# Reading a minibinder interface on an HxlR-type protein

The target is an HTH hxlR-type domain-containing protein from unclassified Elusimicrobiota, and the sequence may cover just one of its domains.

Target sequence: MIMELLGHKDYIRVLLALDDKPLRFSALQKALSLKPTQLDRALKSLRKGHWIIPHVAPTAGGRILVEYRLGKRGTAFLRSFNVFSKDAARRTAALGYSEVAELRSLYR

Starting minibinder, 71 residues: SDDDEIEAEIDNTAKKISKKEGISKKEWKKYEKFGLNSLKKLGSKLGISEKDTKKIFKNFLKPDYEVLKNQ

Folding the sequences together gives this model.
Amino acid sequence: MIMELLGHKDYIRVLLALDDKPLRFSALQKALSLKPTQLDRALKSLRKGHWIIPHVAPTAGGRILVEYRLGKRGTAFLRSFNVFSKDAARRTAALGYSEVAELRSLYR
Amino acid sequence: SDDDEIEAEIDNTAKKISKKEGISKKEWKKYEKFGLNSLKKLGSKLGISEKDTKKIFKNFLKPDYEVLKNQ
């Protein structure tokens, strides 16, 4: 499961978008500019692996709102990813590579 | 060698994760290859050695197993 996550950019981007606060589908779609089918597939896979947790919340209008938040597995993954990202940025800056933009584009 | 020790740690941790998730040995080898190859591609572009790439891969797997073993 984690090995699959490492090879799916969209899954990692979803986790990164949830790092600050829970978000609903429409907010994730706007933030990530993903097609609905791409985002739905990612959310289903991440939920199945317990990387994210769906949370049902009522709205002031009486409607049901589903938000997604990081699970413990998702939080642990992002801690590891942040360490990797900092190390990669340090290495790239020391070498003078322009691939820093490529790394940022993979996980923005 | 240090490289062989890193590979052994990766294989051991990945096997433990796969067991916790109920994944067959055939399937976890496929996922392990996929995940490691993805990091090697990125590492090559960033000038990261294969040894350091394997260390990074290990550092993703160990914290994940710590979460799973406490469930």
């Amino acid at each position: 499961m984690i090995m699959e996550l490492l090879g799916h950019k969209d899954y990692i981007r979803v986790l990164l978008a949830l790092d600050d606060k829970p978000l609903r589908f429409s907010a994730l779609q706007k933030a990530l500019s993903l097609k609905p089918t791409q985002l739905d597939r990612a959310l289903k896979s991440l939920r199945k692996g317990h990387w994210i947790i769906p949370h049902v919340a009522p709205t002031a209008g009486g409607r049901i709102l589903v938000e997604y938040r990081l699970g413990k597995r998702g939080t642990a993954f992002l801690r590891s990813f942040n360490v990797f990202s900092k190390d990669a940025a340090r290495r790239t800056a020391a070498l003078g590579y322009s691939e820093v933009a490529e790394l940022r584009s993979l996980y923005r | 060698s240090d490289d062989d020790e890193i590979e052994a740690e990766i294989d051991n941790t990945a096997k433990k994760i796969s067991k916790k998730e109920g994944i067959s040995k055939k399937e976890w080898k496929k996922y392990e290859k996929f995940g490691l190859n993805s990091l090697k591609k990125l590492g090559s572009k960033l000038g990261i050695s294969e040894k350091d790439t394997k260390k990074i891969f290990k550092n993703f797997l160990k914290p994940d197993y710590e979460v799973l073993k406490n469930q």

The site is mostly helical. It joins the target's N-terminal stretch, Met1 to His8, with residues from Arg73 to Tyr107, among them Phe77, Ser80, Phe81, Phe84 and Arg91. The binder faces it mainly with its second and third helices.

Every structure and every change in binding described here is computed, not measured. Each round modifies the working design, meaning the best one so far, and is compared with it.

## Round 1: Gly35 to Leu

Binding is evaluated for Gly35 to Leu, which is predicted to hurt it badly. Gly35, in the binder's second helix, only grazes the target's Met3 and Leu6. With leucine there, no reliable bound arrangement emerges, suggesting too little room for a large side chain. Gly35 stays.

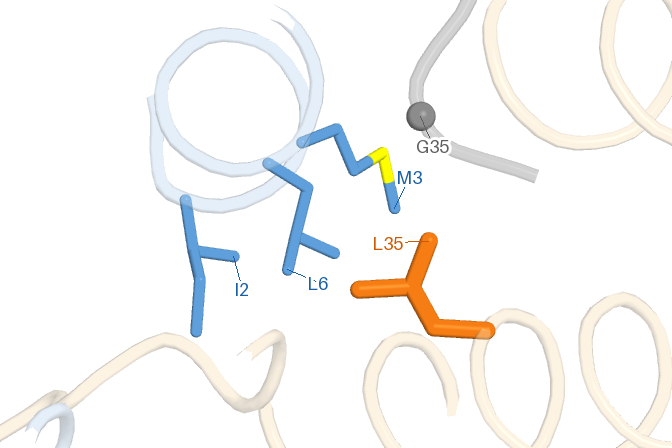
Gly35 to Leu, overlaid on the earlier pose near target Ile2, Met3 and Leu6, with the old side chain gray, the new one orange and target residues blue. Each close-up shows one of several predicted models, with close polar atoms joined by dashes; the text follows the consensus of the predictions, so the two can differ.

## Round 2: Trp28 to Tyr

Engineered into the working design, Trp28 to Tyr greatly loosens predicted binding. This second-helix tryptophan only brushes the target's Met3, yet the tyrosine variant has no dependable placement. So light a contact does not explain the loss, though the larger ring may support the binder's own fold. Trp28 is kept.

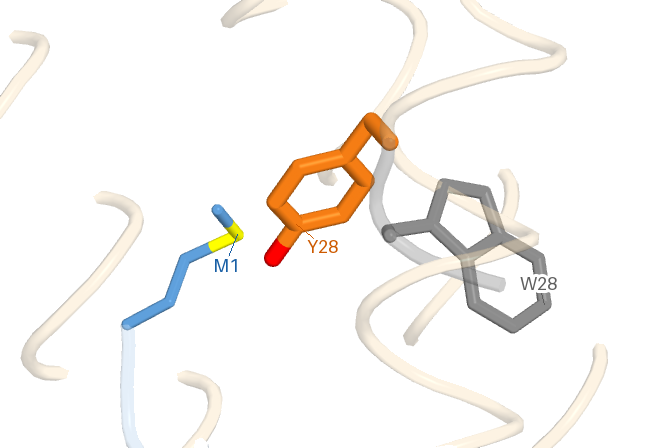
Trp28 to Tyr, with target Met1.

## Round 3: Ile48 to Trp and Phe60 to Val

With Ile48 to Trp and Phe60 to Val, predicted affinity falls sharply. Ile48, in a binder loop, rests against the target's Arg91. Phe60, in the third helix, nestles among target Leu6, Phe77, Ser80, Phe81 and Phe84.

The variant cannot be placed with confidence. Valine could leave that largely aromatic pocket underfilled, or tryptophan could crowd the loop. The two effects cannot be separated, and both substitutions are dropped.

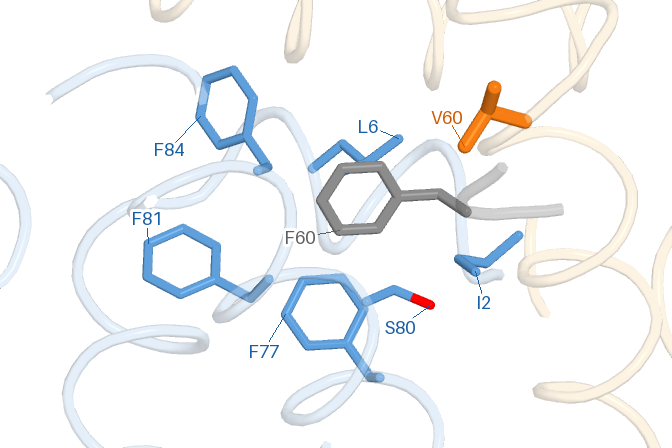
Phe60 to Val, overlaid on the earlier pose among target Ile2, Leu6, Phe77, Ser80, Phe81 and Phe84.

## Round 4: Leu46 to Gly

Leu46 to Gly is predicted to do major harm to binding. The second-helix leucine lightly touches target Ala88, Thr92, Leu95, Tyr97 and Glu99, and without it the complex becomes uncertain. Glycine removes hydrophobic surface and makes helices more flexible, either of which could matter. Leu46 remains.

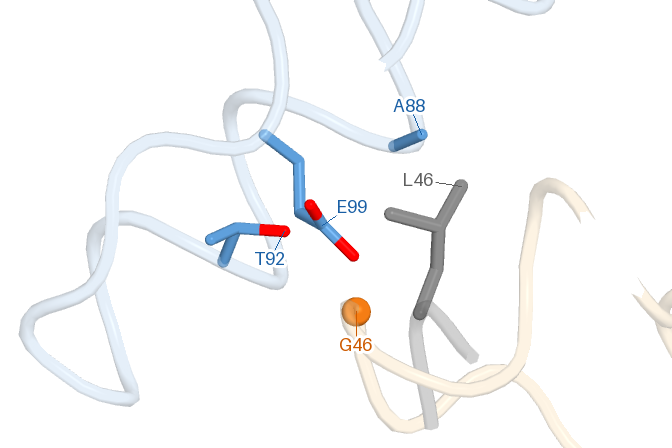
Leu46 to Gly, with target Ala88, Thr92 and Glu99.

## Round 5: Pro63 to Asp

Introducing Pro63 to Asp tightens modelled binding substantially. Proline, in the third helix, only skims the target's Ala76 and Ser80, whereas aspartate forms a hydrogen bond with Ser80. Binder Ile48 also gains contact with target Phe84, and binder Phe60 with target Ile2. The binder gives up Asn59's backbone hydrogen bond to Ser80 and Val67's contact with target Lys72.

A carboxylate is a natural partner for a serine hydroxyl, and removing proline may also relax the helix. Asp63 enters the working design.

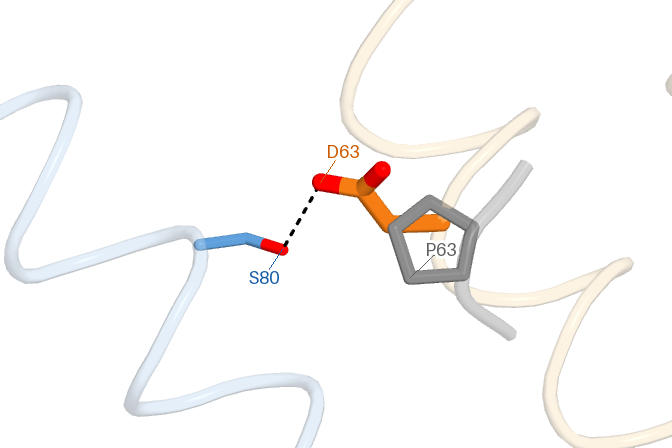
Pro63 to Asp, with target Ser80.

## Round 6: Asp52 to Glu

For Asp52 to Glu, computed affinity is much lower. The third-helix aspartate both lies against the target's Arg91 and forms a salt bridge with it. Glutamate keeps only the bridge. Binder Ile48 also loses Arg91, and binder Ala14 and Tyr31 lose target Met3 and Glu4 respectively, though Val67 regains Lys72.

Close packing around the arginine may matter more than the charge pair alone. Asp52 stays.

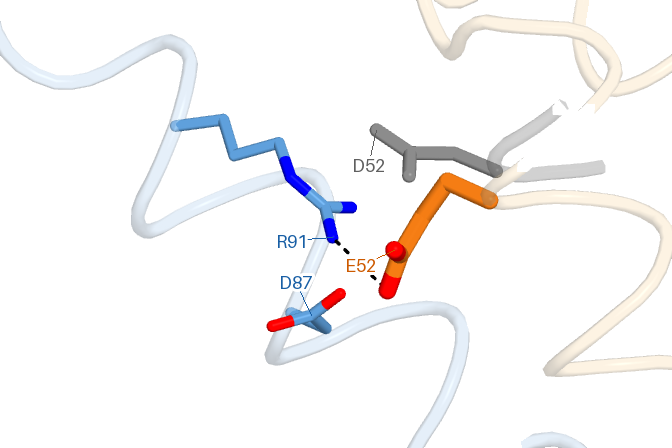
Asp52 to Glu, with target Asp87 and Arg91.

## Round 7: Gly35 to Lys and Leu68 to Ile

Gly35 to Lys together with Leu68 to Ile is predicted to hurt binding severely. Gly35 sits just within reach of target Met3, while Leu68, in the third helix, leans on target Arg73. No trustworthy complex results. Crowding at position 35 would fit round 1, but the isoleucine may contribute too. Neither is kept.

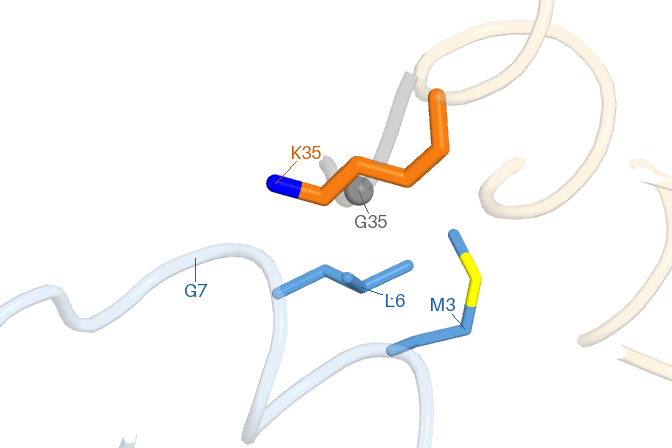
Gly35 to Lys, with target Met3, Leu6 and Gly7.

## Round 8: Leu42 to Val

Built into the working design, Leu42 to Val tightens predicted binding. The second-helix leucine contacts target Phe84, Leu103 and Tyr107, and valine retains only Phe84. Meanwhile binder Lys45 gains target Leu106, and binder Tyr31 loses target Met3.

The smaller side chain may let the helix settle more comfortably against the target's C-terminal end, even though it touches less itself. Val42 is carried forward.

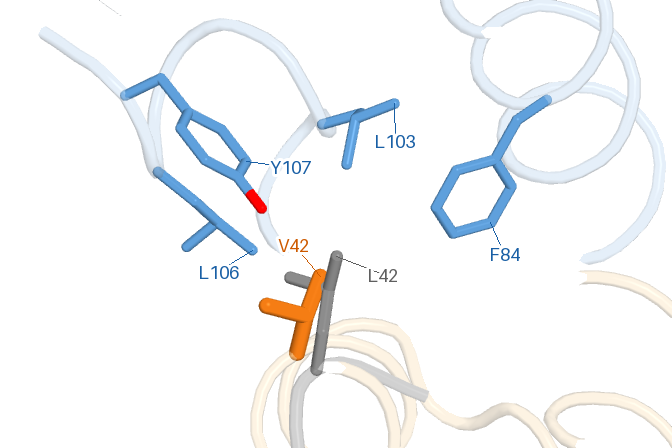
Leu42 to Val, with target Phe84, Leu103, Leu106 and Tyr107.

## Round 9: Asp52 to Gln

With Asp52 to Gln, predicted affinity roughly matches the working design. Glutamine trades the salt bridge to target Arg91 for a hydrogen bond and still lies against the arginine.

Negative charge therefore seems optional. Length alone cannot explain round 6 either, since glutamine and glutamate are similar in size. What aspartate and glutamine share here is packing against Arg91. The working design keeps Asp52.

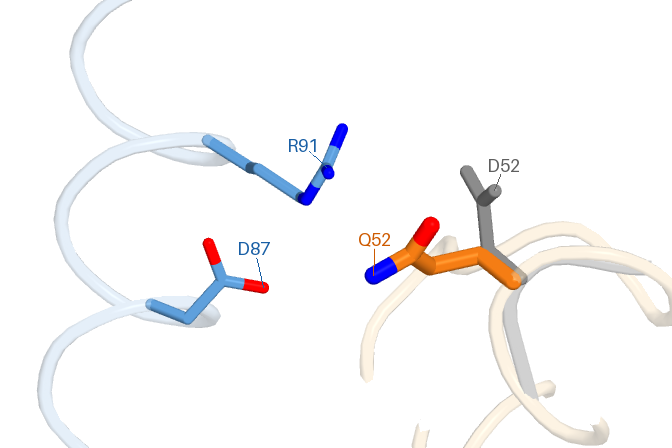
Asp52 to Gln, with target Asp87 and Arg91.

## Round 10: Tyr31 to Trp and Leu61 to Ala

Tyr31 to Trp with Leu61 to Ala is predicted neither to help nor to hurt binding. In the second helix, tryptophan keeps tyrosine's contacts with target Met1 and Glu4 and adds Met3. In the third, alanine scarcely reaches target Ile2 and Met3, which leucine covered.

Binder Ile17 gains Met1, while binder Glu32, Phe34 and Val42 lose Met3, Glu4 and Phe84 respectively. Gains and losses may cancel, and neither substitution is adopted.

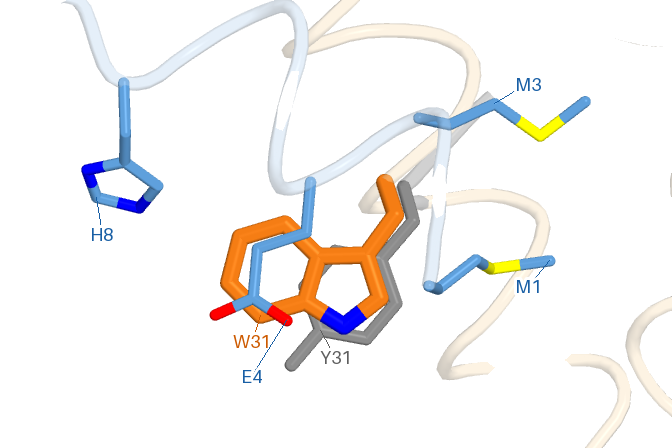
Tyr31 to Trp, with target Met1, Met3, Glu4 and His8.

## Round 11: Asp64 to Val

Placed in the working design, Asp64 to Val drastically loosens modelled binding. The third-helix aspartate touches target Ile2 and forms a salt bridge with target Arg73. The valine variant finds no convincing position. Valine cannot pair with arginine and is less suited to helices, so either property could be responsible. Asp64 stays.

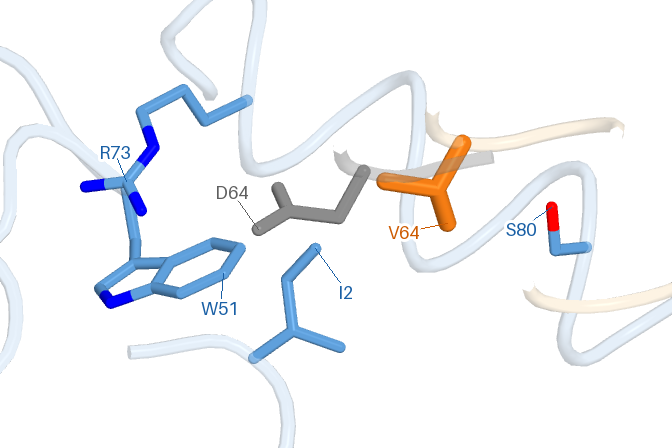
Asp64 to Val, with target Ile2, Trp51, Arg73 and Ser80.

## Round 12: Ser38 to Leu

For Ser38 to Leu, expected affinity drops steeply. Ser38, in the second helix, sits against the target's Gly7, and leucine leaves the binding arrangement unresolved. A target glycine lets a neighboring helix come very close, so a bulky side chain plausibly forces the two apart. Ser38 is retained.

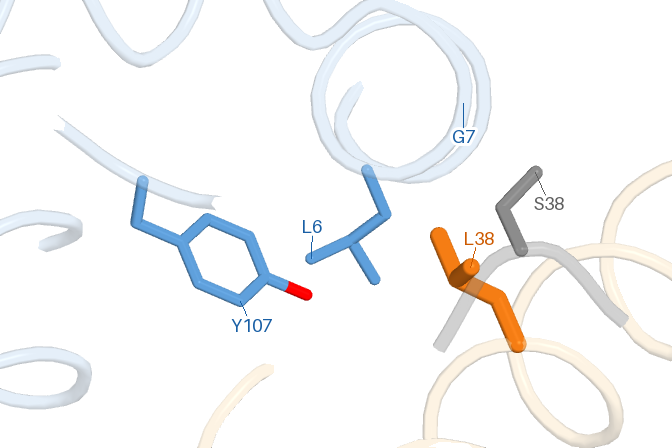
Ser38 to Leu, with target Leu6, Gly7 and Tyr107.

## Round 13: Leu39 to Ile

Leu39 to Ile is predicted to hurt binding. At this second-helix position, isoleucine turns a glancing contact with target Phe84 into a fuller one, and binder Tyr31 regains target Met3. However, binder Ala14 loses Met3, Tyr31 loses Glu4, and Leu61 loses Ile2.

Branching close to the backbone may shift the helix, costing more at the target's N-terminus than it gains locally. Leu39 stays.

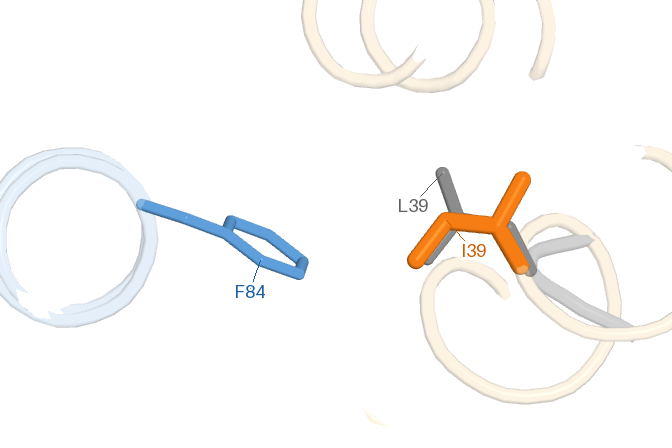
Leu39 to Ile, with target Phe84.

## Round 14: Phe34 to Gln and Val42 to Phe

Together, Phe34 to Gln and Val42 to Phe loosen predicted binding considerably. Phe34, in the second helix, spreads across target Glu4, Gly7 and His8, whereas glutamine only brushes Gly7. Phe42 leaves target Phe84 for Leu103, Leu106 and Tyr107, and binder Leu46 loses Phe84, Leu103 and Leu106.

Binder Ser38 gains a hydrogen bond to the backbone of target Leu6, and Tyr31 picks up Met3. The new ring may displace Leu46, but losing Phe34 could be just as costly. Both are discarded.

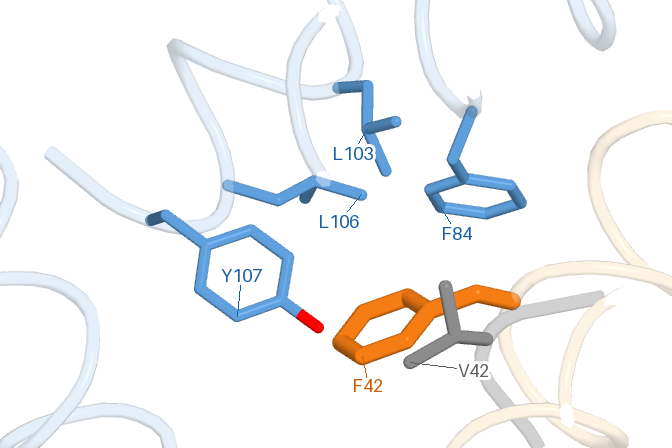
Val42 to Phe, with target Phe84, Leu103, Leu106 and Tyr107.

## Round 15: Glu32 to Tyr

With Glu32 to Tyr, computed affinity decreases greatly. The second-helix glutamate lies alongside target Met3, and the tyrosine variant yields no credible bound structure. A rigid ring may fit poorly where a flexible chain can adjust, though the contacts do not establish this. Glu32 remains.

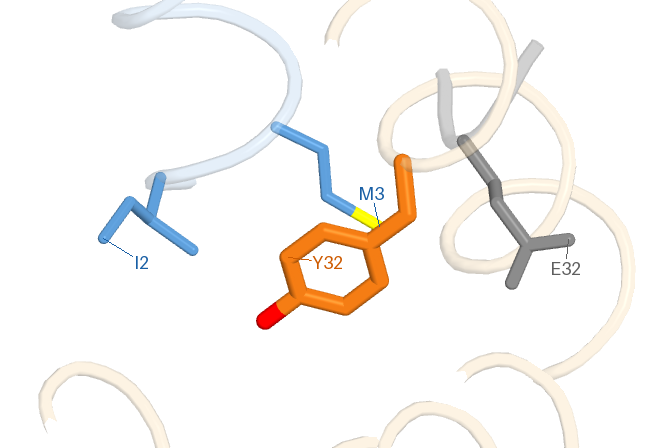
Glu32 to Tyr, overlaid on the earlier pose near target Ile2 and Met3.

## Round 16: Gly35 to Ala

Gly35 to Ala makes little difference to predicted binding. Glycine is only marginally in touch with target Met3 and Leu6, while alanine's methyl group rests on Met3. Binder Leu39 gains Leu6, but Phe34 loses Glu4 and Leu61 loses Ile2.

Alongside the leucine and lysine variants, this suggests room for a methyl group and not much more. The working design keeps glycine.

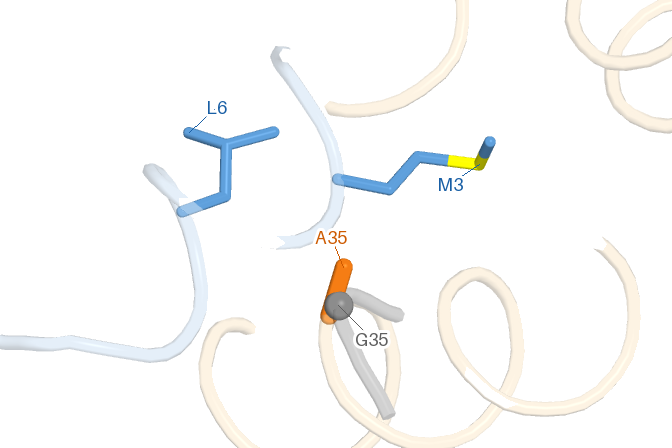
Gly35 to Ala, with target Met3 and Leu6.

## Round 17: Ile48 to Leu and Ile56 to Gly

Engineered in together, Ile48 to Leu and Ile56 to Gly tighten predicted binding. In the loop, leucine keeps isoleucine's contacts with target Phe84, Ala88 and Arg91. In the third helix, glycine gives up most of Ile56's contact with Phe84. Binder Val42 also loses Phe84, and binder Lys55 comes near the like-charged Arg91.

These contacts do not explain the gain, and neither substitution can be credited alone. Both join the working design.

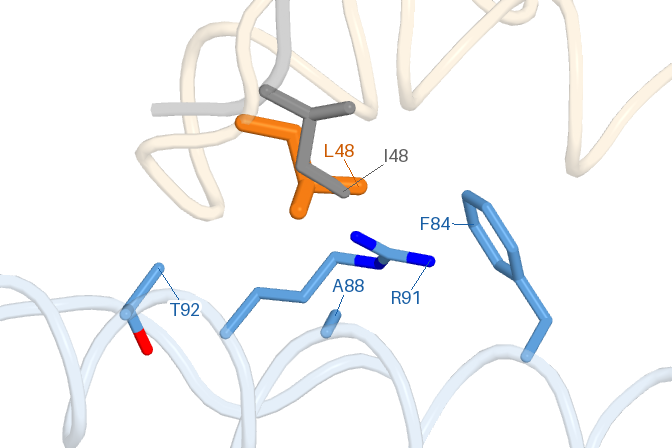
Ile48 to Leu, with target Phe84, Ala88, Arg91 and Thr92.

## Round 18: Ile17 to Asp and Leu39 to Ile

With Ile17 to Asp and Leu39 to Ile, predicted affinity is far below the working design. Ile17, in the first helix, rests on target Ile2, while aspartate makes no lasting target contact. Position 39 switches from target Phe84 to Leu6. Binder Glu21 loses its salt bridge to Arg73, Ala14 loses Met3 and Tyr31 loses Glu4, although Trp28 gains Met3 and Val42 gains Tyr107.

A charge beside hydrophobic Ile2 is plausibly unfavorable, but Ile39 already lowered predicted binding in an earlier design, so both may contribute. Neither is kept.

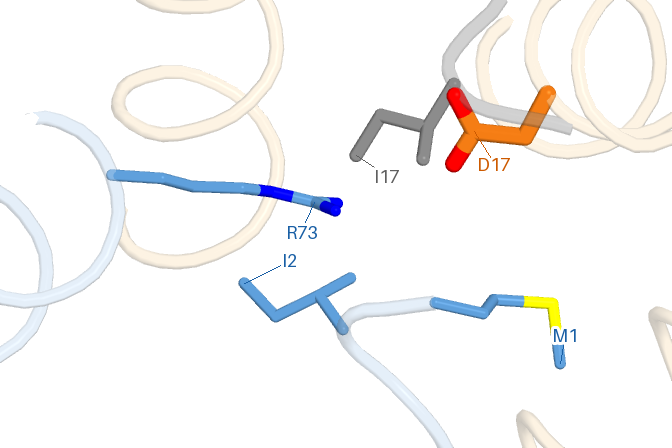
Ile17 to Asp, with target Met1, Ile2 and Arg73.

## What this target wants from a binder

The best design comes from round 17 and carries Leu42 to Val, Ile48 to Leu, Ile56 to Gly and Pro63 to Asp. Its modelled interface is confident, and it is predicted to bind far better than the starting design.

Final sequence: SDDDEIEAEIDNTAKKISKKEGISKKEWKKYEKFGLNSLKKVGSKLGLSEKDTKKGFKNFLKDDYEVLKNQ

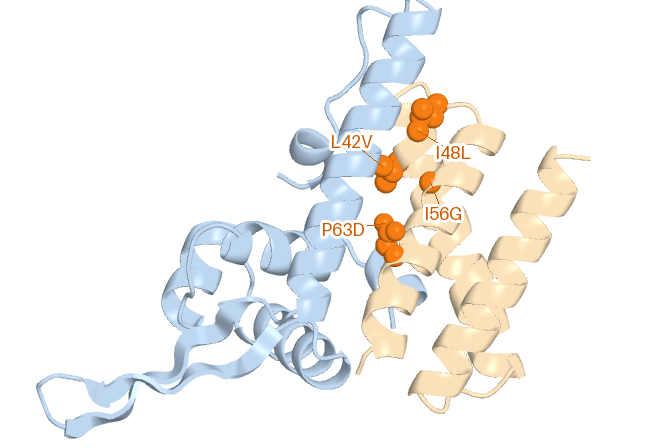
The final complex, with the target pale blue, the binder pale orange and side chains that differ from the start as orange spheres.

The predictions favor a hydrophobic center. Binder Phe60 occupies the pocket formed by target Leu6, Phe77, Phe81 and Phe84, while binder Leu39, Leu46 and Leu48 gather around Phe84. At the target's N-terminal stretch, binder Ile17, Tyr31, Phe34, Phe57 and Leu61 supply further packing. Apart from Leu39 and Leu46, these positions were never changed alone, so their individual importance is less certain.

Around that center, the predictions favor well-matched polar partners: Asp63 for the target's Ser80, Asp64 and Glu21 for its Arg73, and aspartate or glutamine at position 52 for its Arg91.

They also favor small side chains along the second helix, with glycine or alanine at 35, serine at 38 and valine over leucine at 42. The changes to avoid, on these predictions, are added bulk at 32, 35 or 38, tyrosine at 28, isoleucine at 39, glycine at 46, glutamate at 52, a return to proline at 63 and valine at 64.